User: A phenylalanine sits among lysines and arginines at this site on a MepB family protein from Dokdonia. How does my 85-residue minibinder meet it?

Target: MHPSLCTLIDVFFAPHHLELSKYTEDAESEAYEGCSFIVGQKTIIYRKAKQTPKKVGQFVTFWKREGIAPIAPFHIDDPFDYYIIYASNETEAGVFVFTKDRLRDKAIVNTAHKEGKRGFRVYSPWDAPTSKQAIATQKWQVPHFYKLDNTSDLNRLAHLF

Starting binder: NKIKKFIKKLIDDVIDFIYFLIENAGGKFTEEELYELVTEDVKDDIKDFFGGDDNPKIFKKFIKFFKKIIKKIAKFFKKFFKKKK

Co-folded model of the target and the binder:
């Protein structure tokens, strides 16, 4: 089981009596600690974001592969409820929790009318972007962020399960 | 000039990001997959440079031009790292 998910379990899922089931690792997404599981009757796609050179924010993959086909965005009709992204720096950690509807609204998942994305950047509350697009992205993402050392954030997160 | 400086910085960022993707994704992306990931990553930077949503025609022209450069860079790095695998 991936280290960041173990932390999330210890800090949040276990204390809230939320048991994981059907845990499955995604070998091709190992660099981003990729896995899926069921918790609180929600089907989860899980990743850990990674710092990239020179640019603010962190990068995370969000793609699937069927057989030998090229990687593809997830689809709005795929059987998952939340995309959870673990993000951390040297002293802080938290998770983004995105619903399918939010991912559709931001053109991250495929629909009949729009192609989604195979990866994108996340901006945690501690990031300090200076470009207009990055600031706007952080602004819509931060409401979905829950700091693991913040009781108020964890209480809010509990309502999603 | 400002555009030349921007293009040089953007090419450097693309090279760094392609290298990051290869090192952190197990080197299994095709050149088309690398092209797609890099294109999405740089779109916001190009949009910001040309005035965001206020200049959609200039943004579309530049991104169309720069996509050709990204594709060439992705093809080069895919061949380079194929030899390391």
């Amino acid at each position: 089981m991936h280290p960041s998910l173990c932390t999330l379990i210890d800090v949040f899922f276990a204390p809230h009596h939320l048991e994981l089931s059907k845990y499955t690792e995604d070998a091709e997404s190992e660099a981003y600690e990729g896995c899926s599981f069921i918790v609180g009757q929600k089907t989860i796609i899980y990743r850990k974001a990674k710092q990239t050179p020179k640019k603010v924010g962190q990068f995370v993959t969000f793609w699937k592969r069927e057989g030998i086909a090229p990687i593809a965005p997830f689809h709005i009709d795929d059987p998952f409820d939340y995309y959870i992204i673990y993000a951390s720096n040297e002293t802080e950690a938290g998770v983004f929790v995105f619903t399918k509807d939010r991912l559709r609204d931001k053109a991250i998942v495929n629909t009949a009318h729009k192609e989604g994305k195979r990866g994108f950047r996340v901006y945690s509350p501690w990031d300090a972007p200076t470009s207009k697009q990055a600031i706007a992205t952080q602004k819509w993402q931060v409401p979905h962020f829950y700091k693991l050392d913040n009781t108020s954030d964890l209480n809010r997160l509990a309502h999603l399960f | 000039n400002k555009i030349k400086k921007f293009i040089k910085k953007l090419i450097d960022d693309v090279i760094d990001f392609i290298y990051f993707l290869i090192e952190n994704a197990g080197g299994k992306f095709t050149e088309e997959e690398l092209y797609e990931l890099v294109t999405e990553d740089v779109k916001d930077d190009i949009k910001d440079f040309f005035g965001g949503d206020d200049n959609p025609k200039i943004f579309k022209k530049f991104i169309k031009f720069f996509k050709k450069i990204i594709k060439k860079i992705a093809k080069f790095f895919k061949k380079f790292f194929k030899k390391k695998k």

Model: Binder helix 1 covers that residue, target F59, while acidic side chains on helix 2 pair with target K55, R65 and R121. All structures and outcomes here are computed predictions, not measurements.

User: Binder F17 rests against target T52 and F59. What does F17D do?

Model: The modelled interface deteriorates. Aspartate only grazes target T52 and R121, and binder L21 loses target F59. A charge probably suits this nonpolar spot poorly.

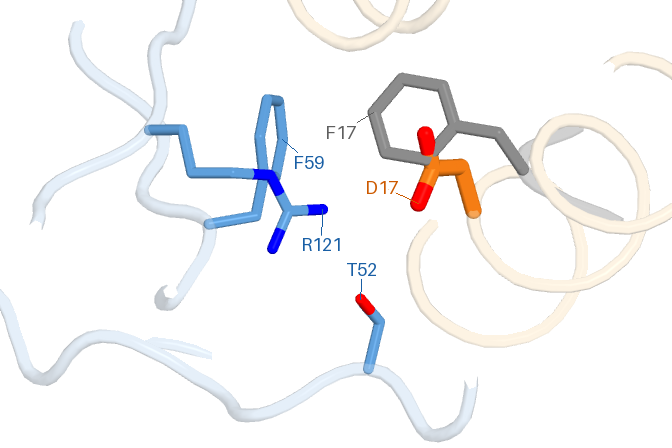
F17D, with the old side chain gray, the new one orange, and target T52, F59 and R121 blue. Dashes in these pictures mark polar contacts in a single prediction; the text follows the consensus of the predictions, so the two can differ.

User: And E33M/D41W? Binder E33 pairs with target R65 and hydrogen-bonds to the I71 backbone, while binder D41 bridges target K55 and R121.

Model: Predicted affinity is lower. Methionine lies against target W63 and I71, and tryptophan against T52, K55, F59 and R121. That packing apparently cannot replace the salt bridges, though neither change is isolated.

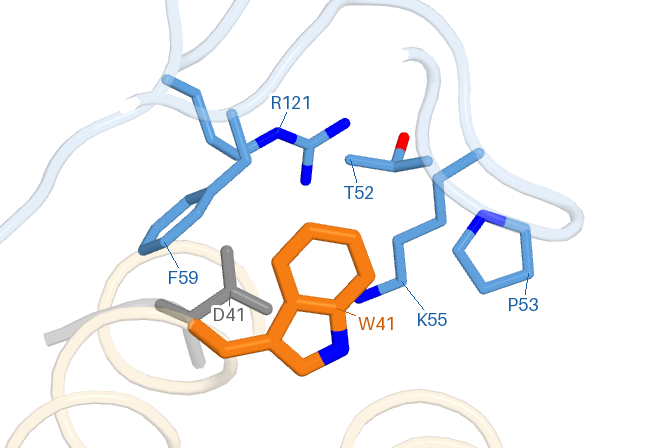
D41W beside target T52, K55, F59 and R121.

User: Binder D44 and K47 both touch target Q133. What about D44N/K47T?

Model: This mutant is predicted to bind worse. Both new residues still touch Q133, so the contacts don't explain it. Losing the acid at 44 may matter on this basic surface.

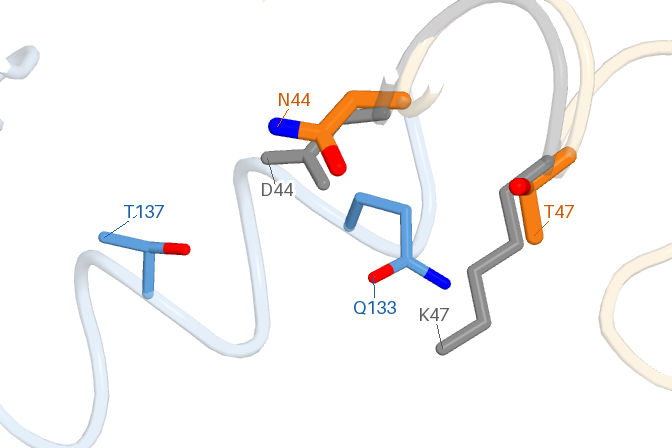
D44N/K47T near target Q133 and T137.

User: How does E36Q/D44E fare? Binder E36 just brushes target R118, and binder D44 meets target Q133.

Model: Predicted affinity is about the same. The glutamine hydrogen-bonds to target R118 and the new glutamate pairs with target K117, without a net benefit. The starting design remains the current lead.

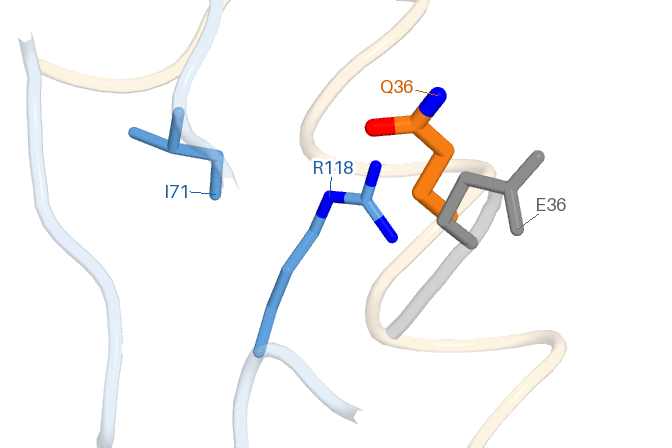
E36Q with target I71 and R118.

User: F17Y adds a hydroxyl to the ring lying on target T52 and F59. What follows?

Model: The modelled interface deteriorates. Tyrosine keeps both contacts, so the cause is unclear, but partly burying a hydroxyl could be costly.

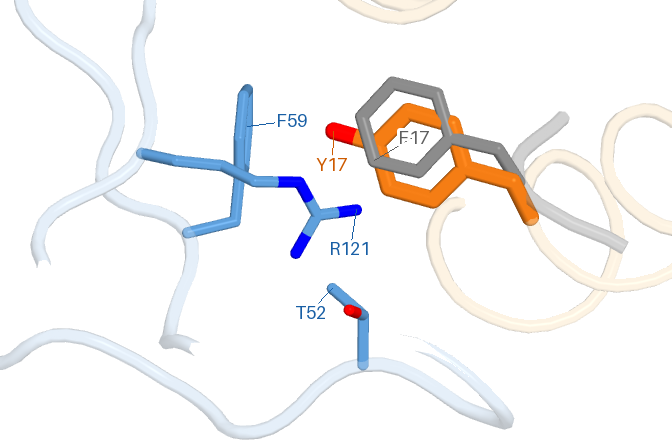
F17Y beside target T52, F59 and R121.

User: F17L/N24Q changes that same ring, along with an asparagine hydrogen-bonded to target K50. How does it compare?

Model: The modelled interface holds roughly level. Glutamine keeps the K50 bond, while leucine only skims target T52 and R121. Elsewhere, binder L37 gains target I71 and binder F20 loses target F59, shifts that may offset each other.

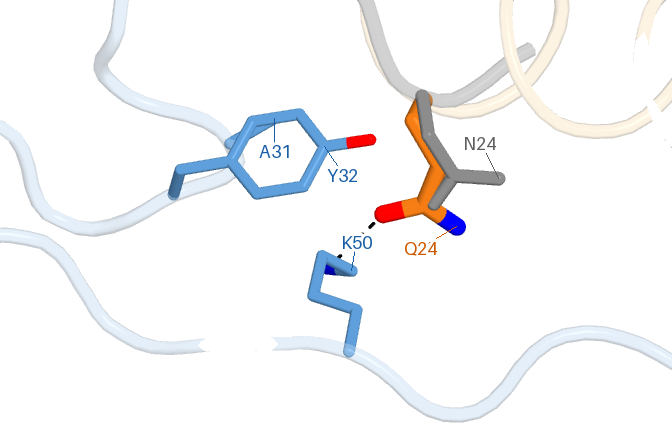
N24Q near target A31, Y32 and K50.

User: What about F20R/D41S? Binder F20 nestles among target K50, T52, P53 and F59, and binder D41 pairs with target K55 and R121.

Model: Predicted affinity is far lower. The binder cannot be placed reliably, so its new contacts are unknown. Losing a ring and an acid while adding positive charge near lysines is a plausible cause, but the blame can't be divided.

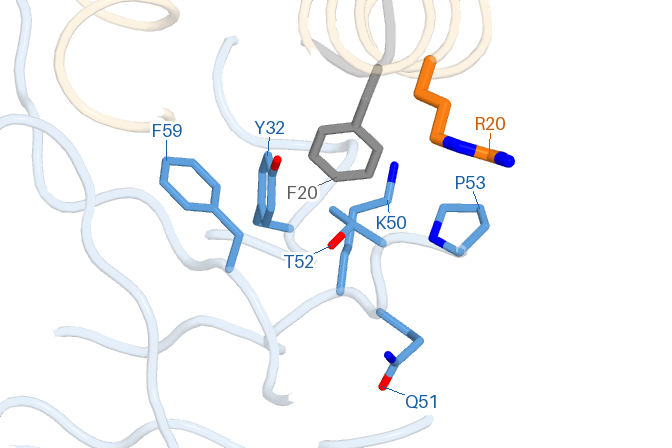
F20R with target K50, T52, P53 and F59.

User: And F20Y/L37M, changing that ring and a leucine that leans on target R118?

Model: It is predicted to bind worse. Tyrosine hydrogen-bonds to the target Q51 backbone and keeps T52 and P53, but leaves K50 and F59. Methionine hardly reaches target I71. Poorer packing at either position could be responsible.

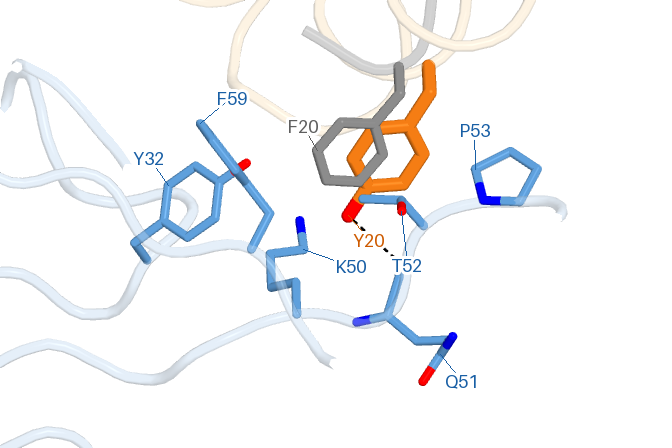
F20Y among target K50, Q51, T52, P53 and F59.

User: What does F17L do alone, replacing the ring on target T52 and F59?

Model: Predicted affinity is essentially unchanged, and the start is still the current lead. Leucine makes only glancing contact with target T52 and R121, just as aspartate does. Since aspartate and tyrosine both fare worse, nonpolar character seems to matter more here than a ring.

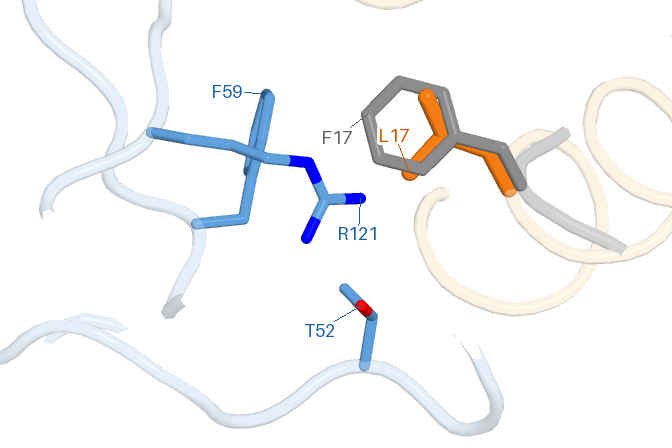
F17L beside target T52, F59 and R121.

User: Binder D44 sits against target Q133. What happens with D44Y?

Model: The modelled interface deteriorates. Tyrosine still touches Q133, which suggests the missing charge is the problem. That would also fit the mutants carrying asparagine and glutamate here.

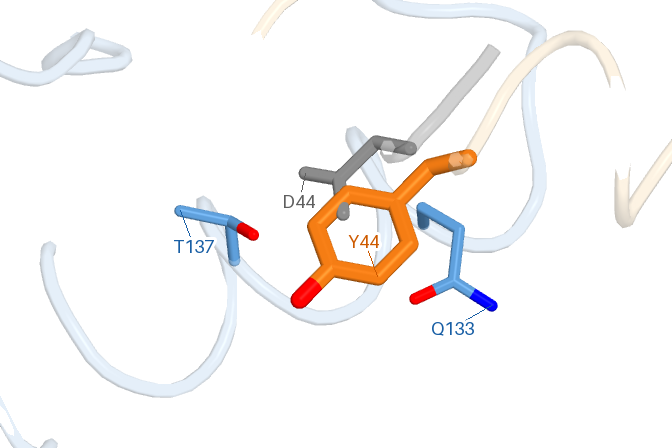
D44Y near target Q133 and T137.

User: Binder D48 hydrogen-bonds to target S131 and Q133, including the latter's backbone, and touches K132. What about D48A?

Model: Predicted affinity is lower. Alanine makes no lasting target contact. The carboxylate probably earns its place by accepting hydrogen bonds at the start of a target helix, which a methyl group cannot do.

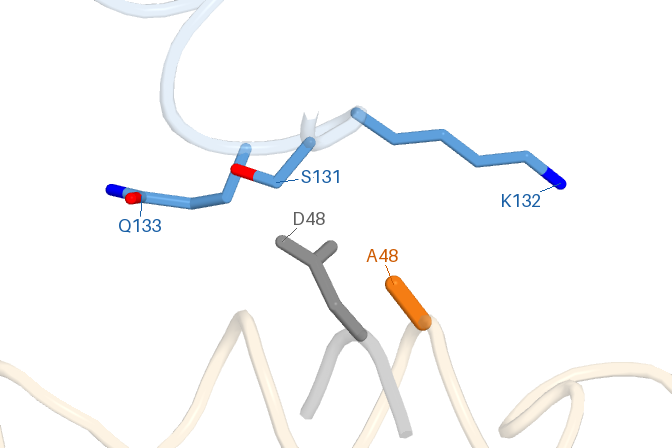
D48A with target S131, K132 and Q133.

User: How about N24H/D41T, where the asparagine bonds to target K50 and the aspartate to target K55 and R121?

Model: The mutant is predicted to bind worse. Histidine preserves the K50 bond, but threonine merely brushes target F59, and helix 1 loses some packing. The missing salt bridges are the likelier cause, although histidine may contribute.

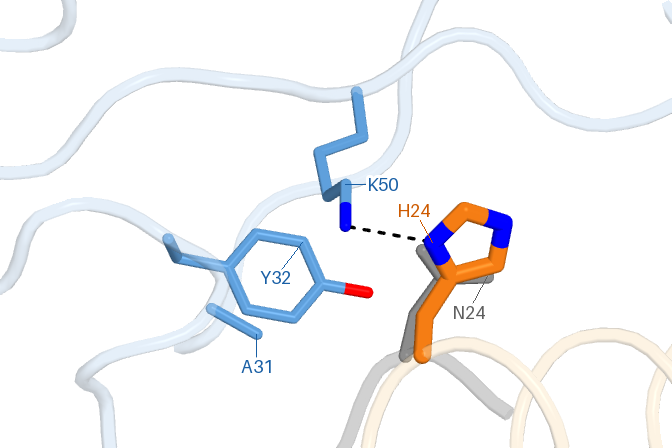
N24H near target A31, Y32 and K50.

User: Binder A25 has no stable contact with the target. What does A25D do?

Model: The modelled interface improves, making this mutant the current lead. Aspartate hydrogen-bonds to target Y32. Binder K28 also bonds to the target E28 backbone and binder L37 reaches target I71, though binder F20 loses target F59. The gain may come from extending polar contacts along the rim.

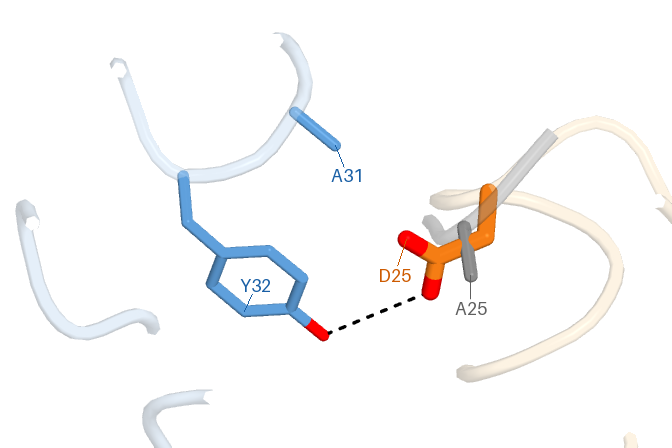
A25D beside target A31 and Y32.

User: With A25D carried forward, what about N24Q/D48Q? The old residues bond to target K50 and to target S131 and Q133, respectively.

Model: Predicted affinity is lower than the current lead's. Binder Q24 keeps its bond, whereas binder Q48 just rests on target S131. The hydrogen bonds lost at 48 probably explain it, as with D48A.

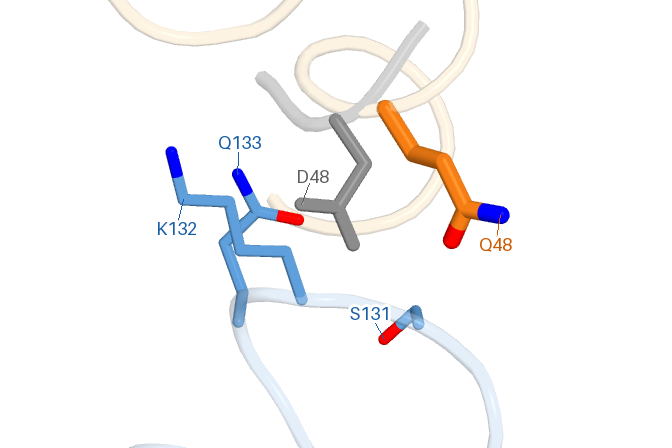
D48Q with target S131, K132 and Q133.

User: And D48L, replacing that same partner of target S131, K132 and Q133?

Model: The modelled interface deteriorates. Leucine scarcely meets K132 and Q133, and a salt bridge from binder E40 to target K117 disappears. Similar bulk seems no substitute for aspartate's hydrogen bonds.

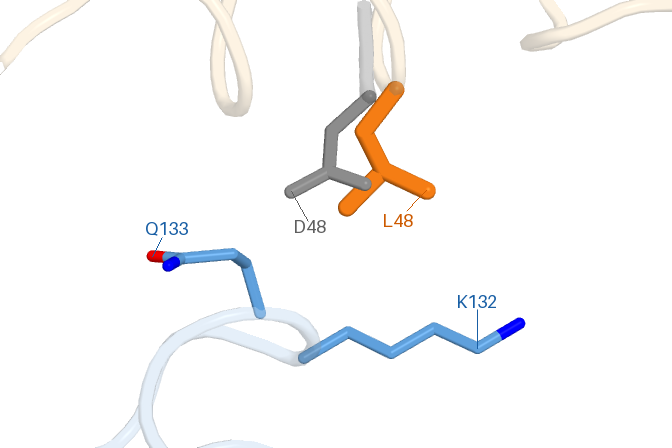
D48L near target K132 and Q133, with the old binder laid onto the new pose.

User: What does E33D/I63L do? Binder E33 engages target R65 and I71, while binder I63, in helix 3, has no persistent target contact.

Model: It is predicted to bind better and becomes the current lead. Aspartate retains the R65 salt bridge and the I71 backbone bond, and leucine stays off the target. Binder F20 regains target F59, while binder K28 loses its bond. A shorter acid or altered helix packing might help, but the contacts don't settle which.

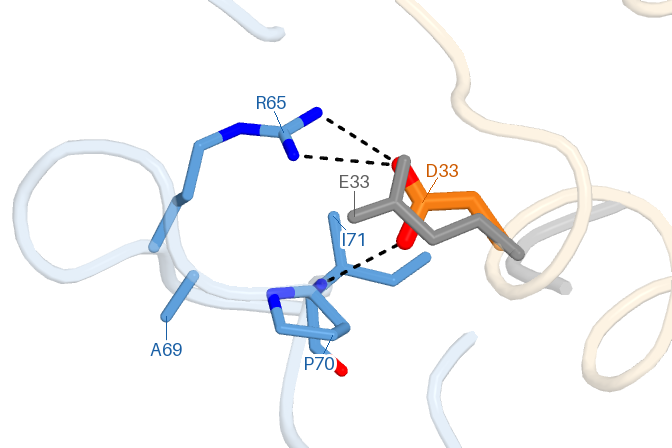
E33D beside target R65, P70 and I71.

User: Which design is best overall?

Model: A25D/E33D/I63L, which has higher predicted affinity than the start and a confidently modelled interface.

Final binder: NKIKKFIKKLIDDVIDFIYFLIENDGGKFTEEDLYELVTEDVKDDIKDFFGGDDNPKIFKKFLKFFKKIIKKIAKFFKKFFKKKK

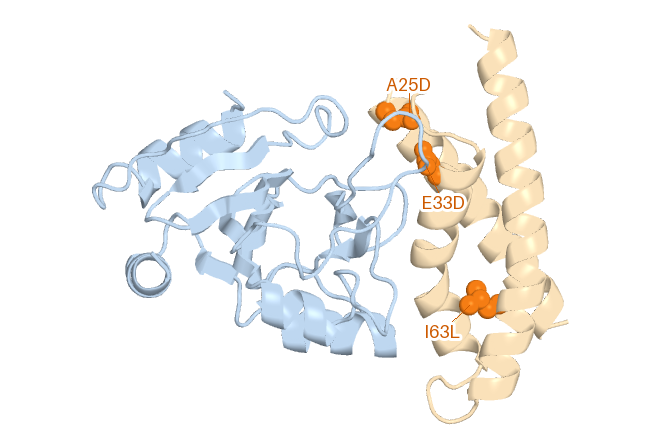
The final complex, with the target pale blue, the binder pale orange and the A25D/E33D/I63L side chains as orange spheres.

User: What does this target want from a binder?

Model: The predictions favor nonpolar side chains over target F59, with acids for the surrounding basic residues. On binder helix 1, that means phenylalanine or leucine at 17, alongside F20 and L21, and a hydrogen-bonding partner for target K50 at 24. Aspartate is favored at 25, although its bond to target Y32 is not among the final design's steady contacts.

On helix 2, they favor acids at 33, 41 and 44, and aspartate at 48 for target S131 and Q133. The evidence for 20, 24, 33 and 41 comes only from paired changes, so it is less certain. The predictions argue against polar groups at 17, swapping those acids for neutral residues, and especially combining arginine at 20 with loss of the acid at 41.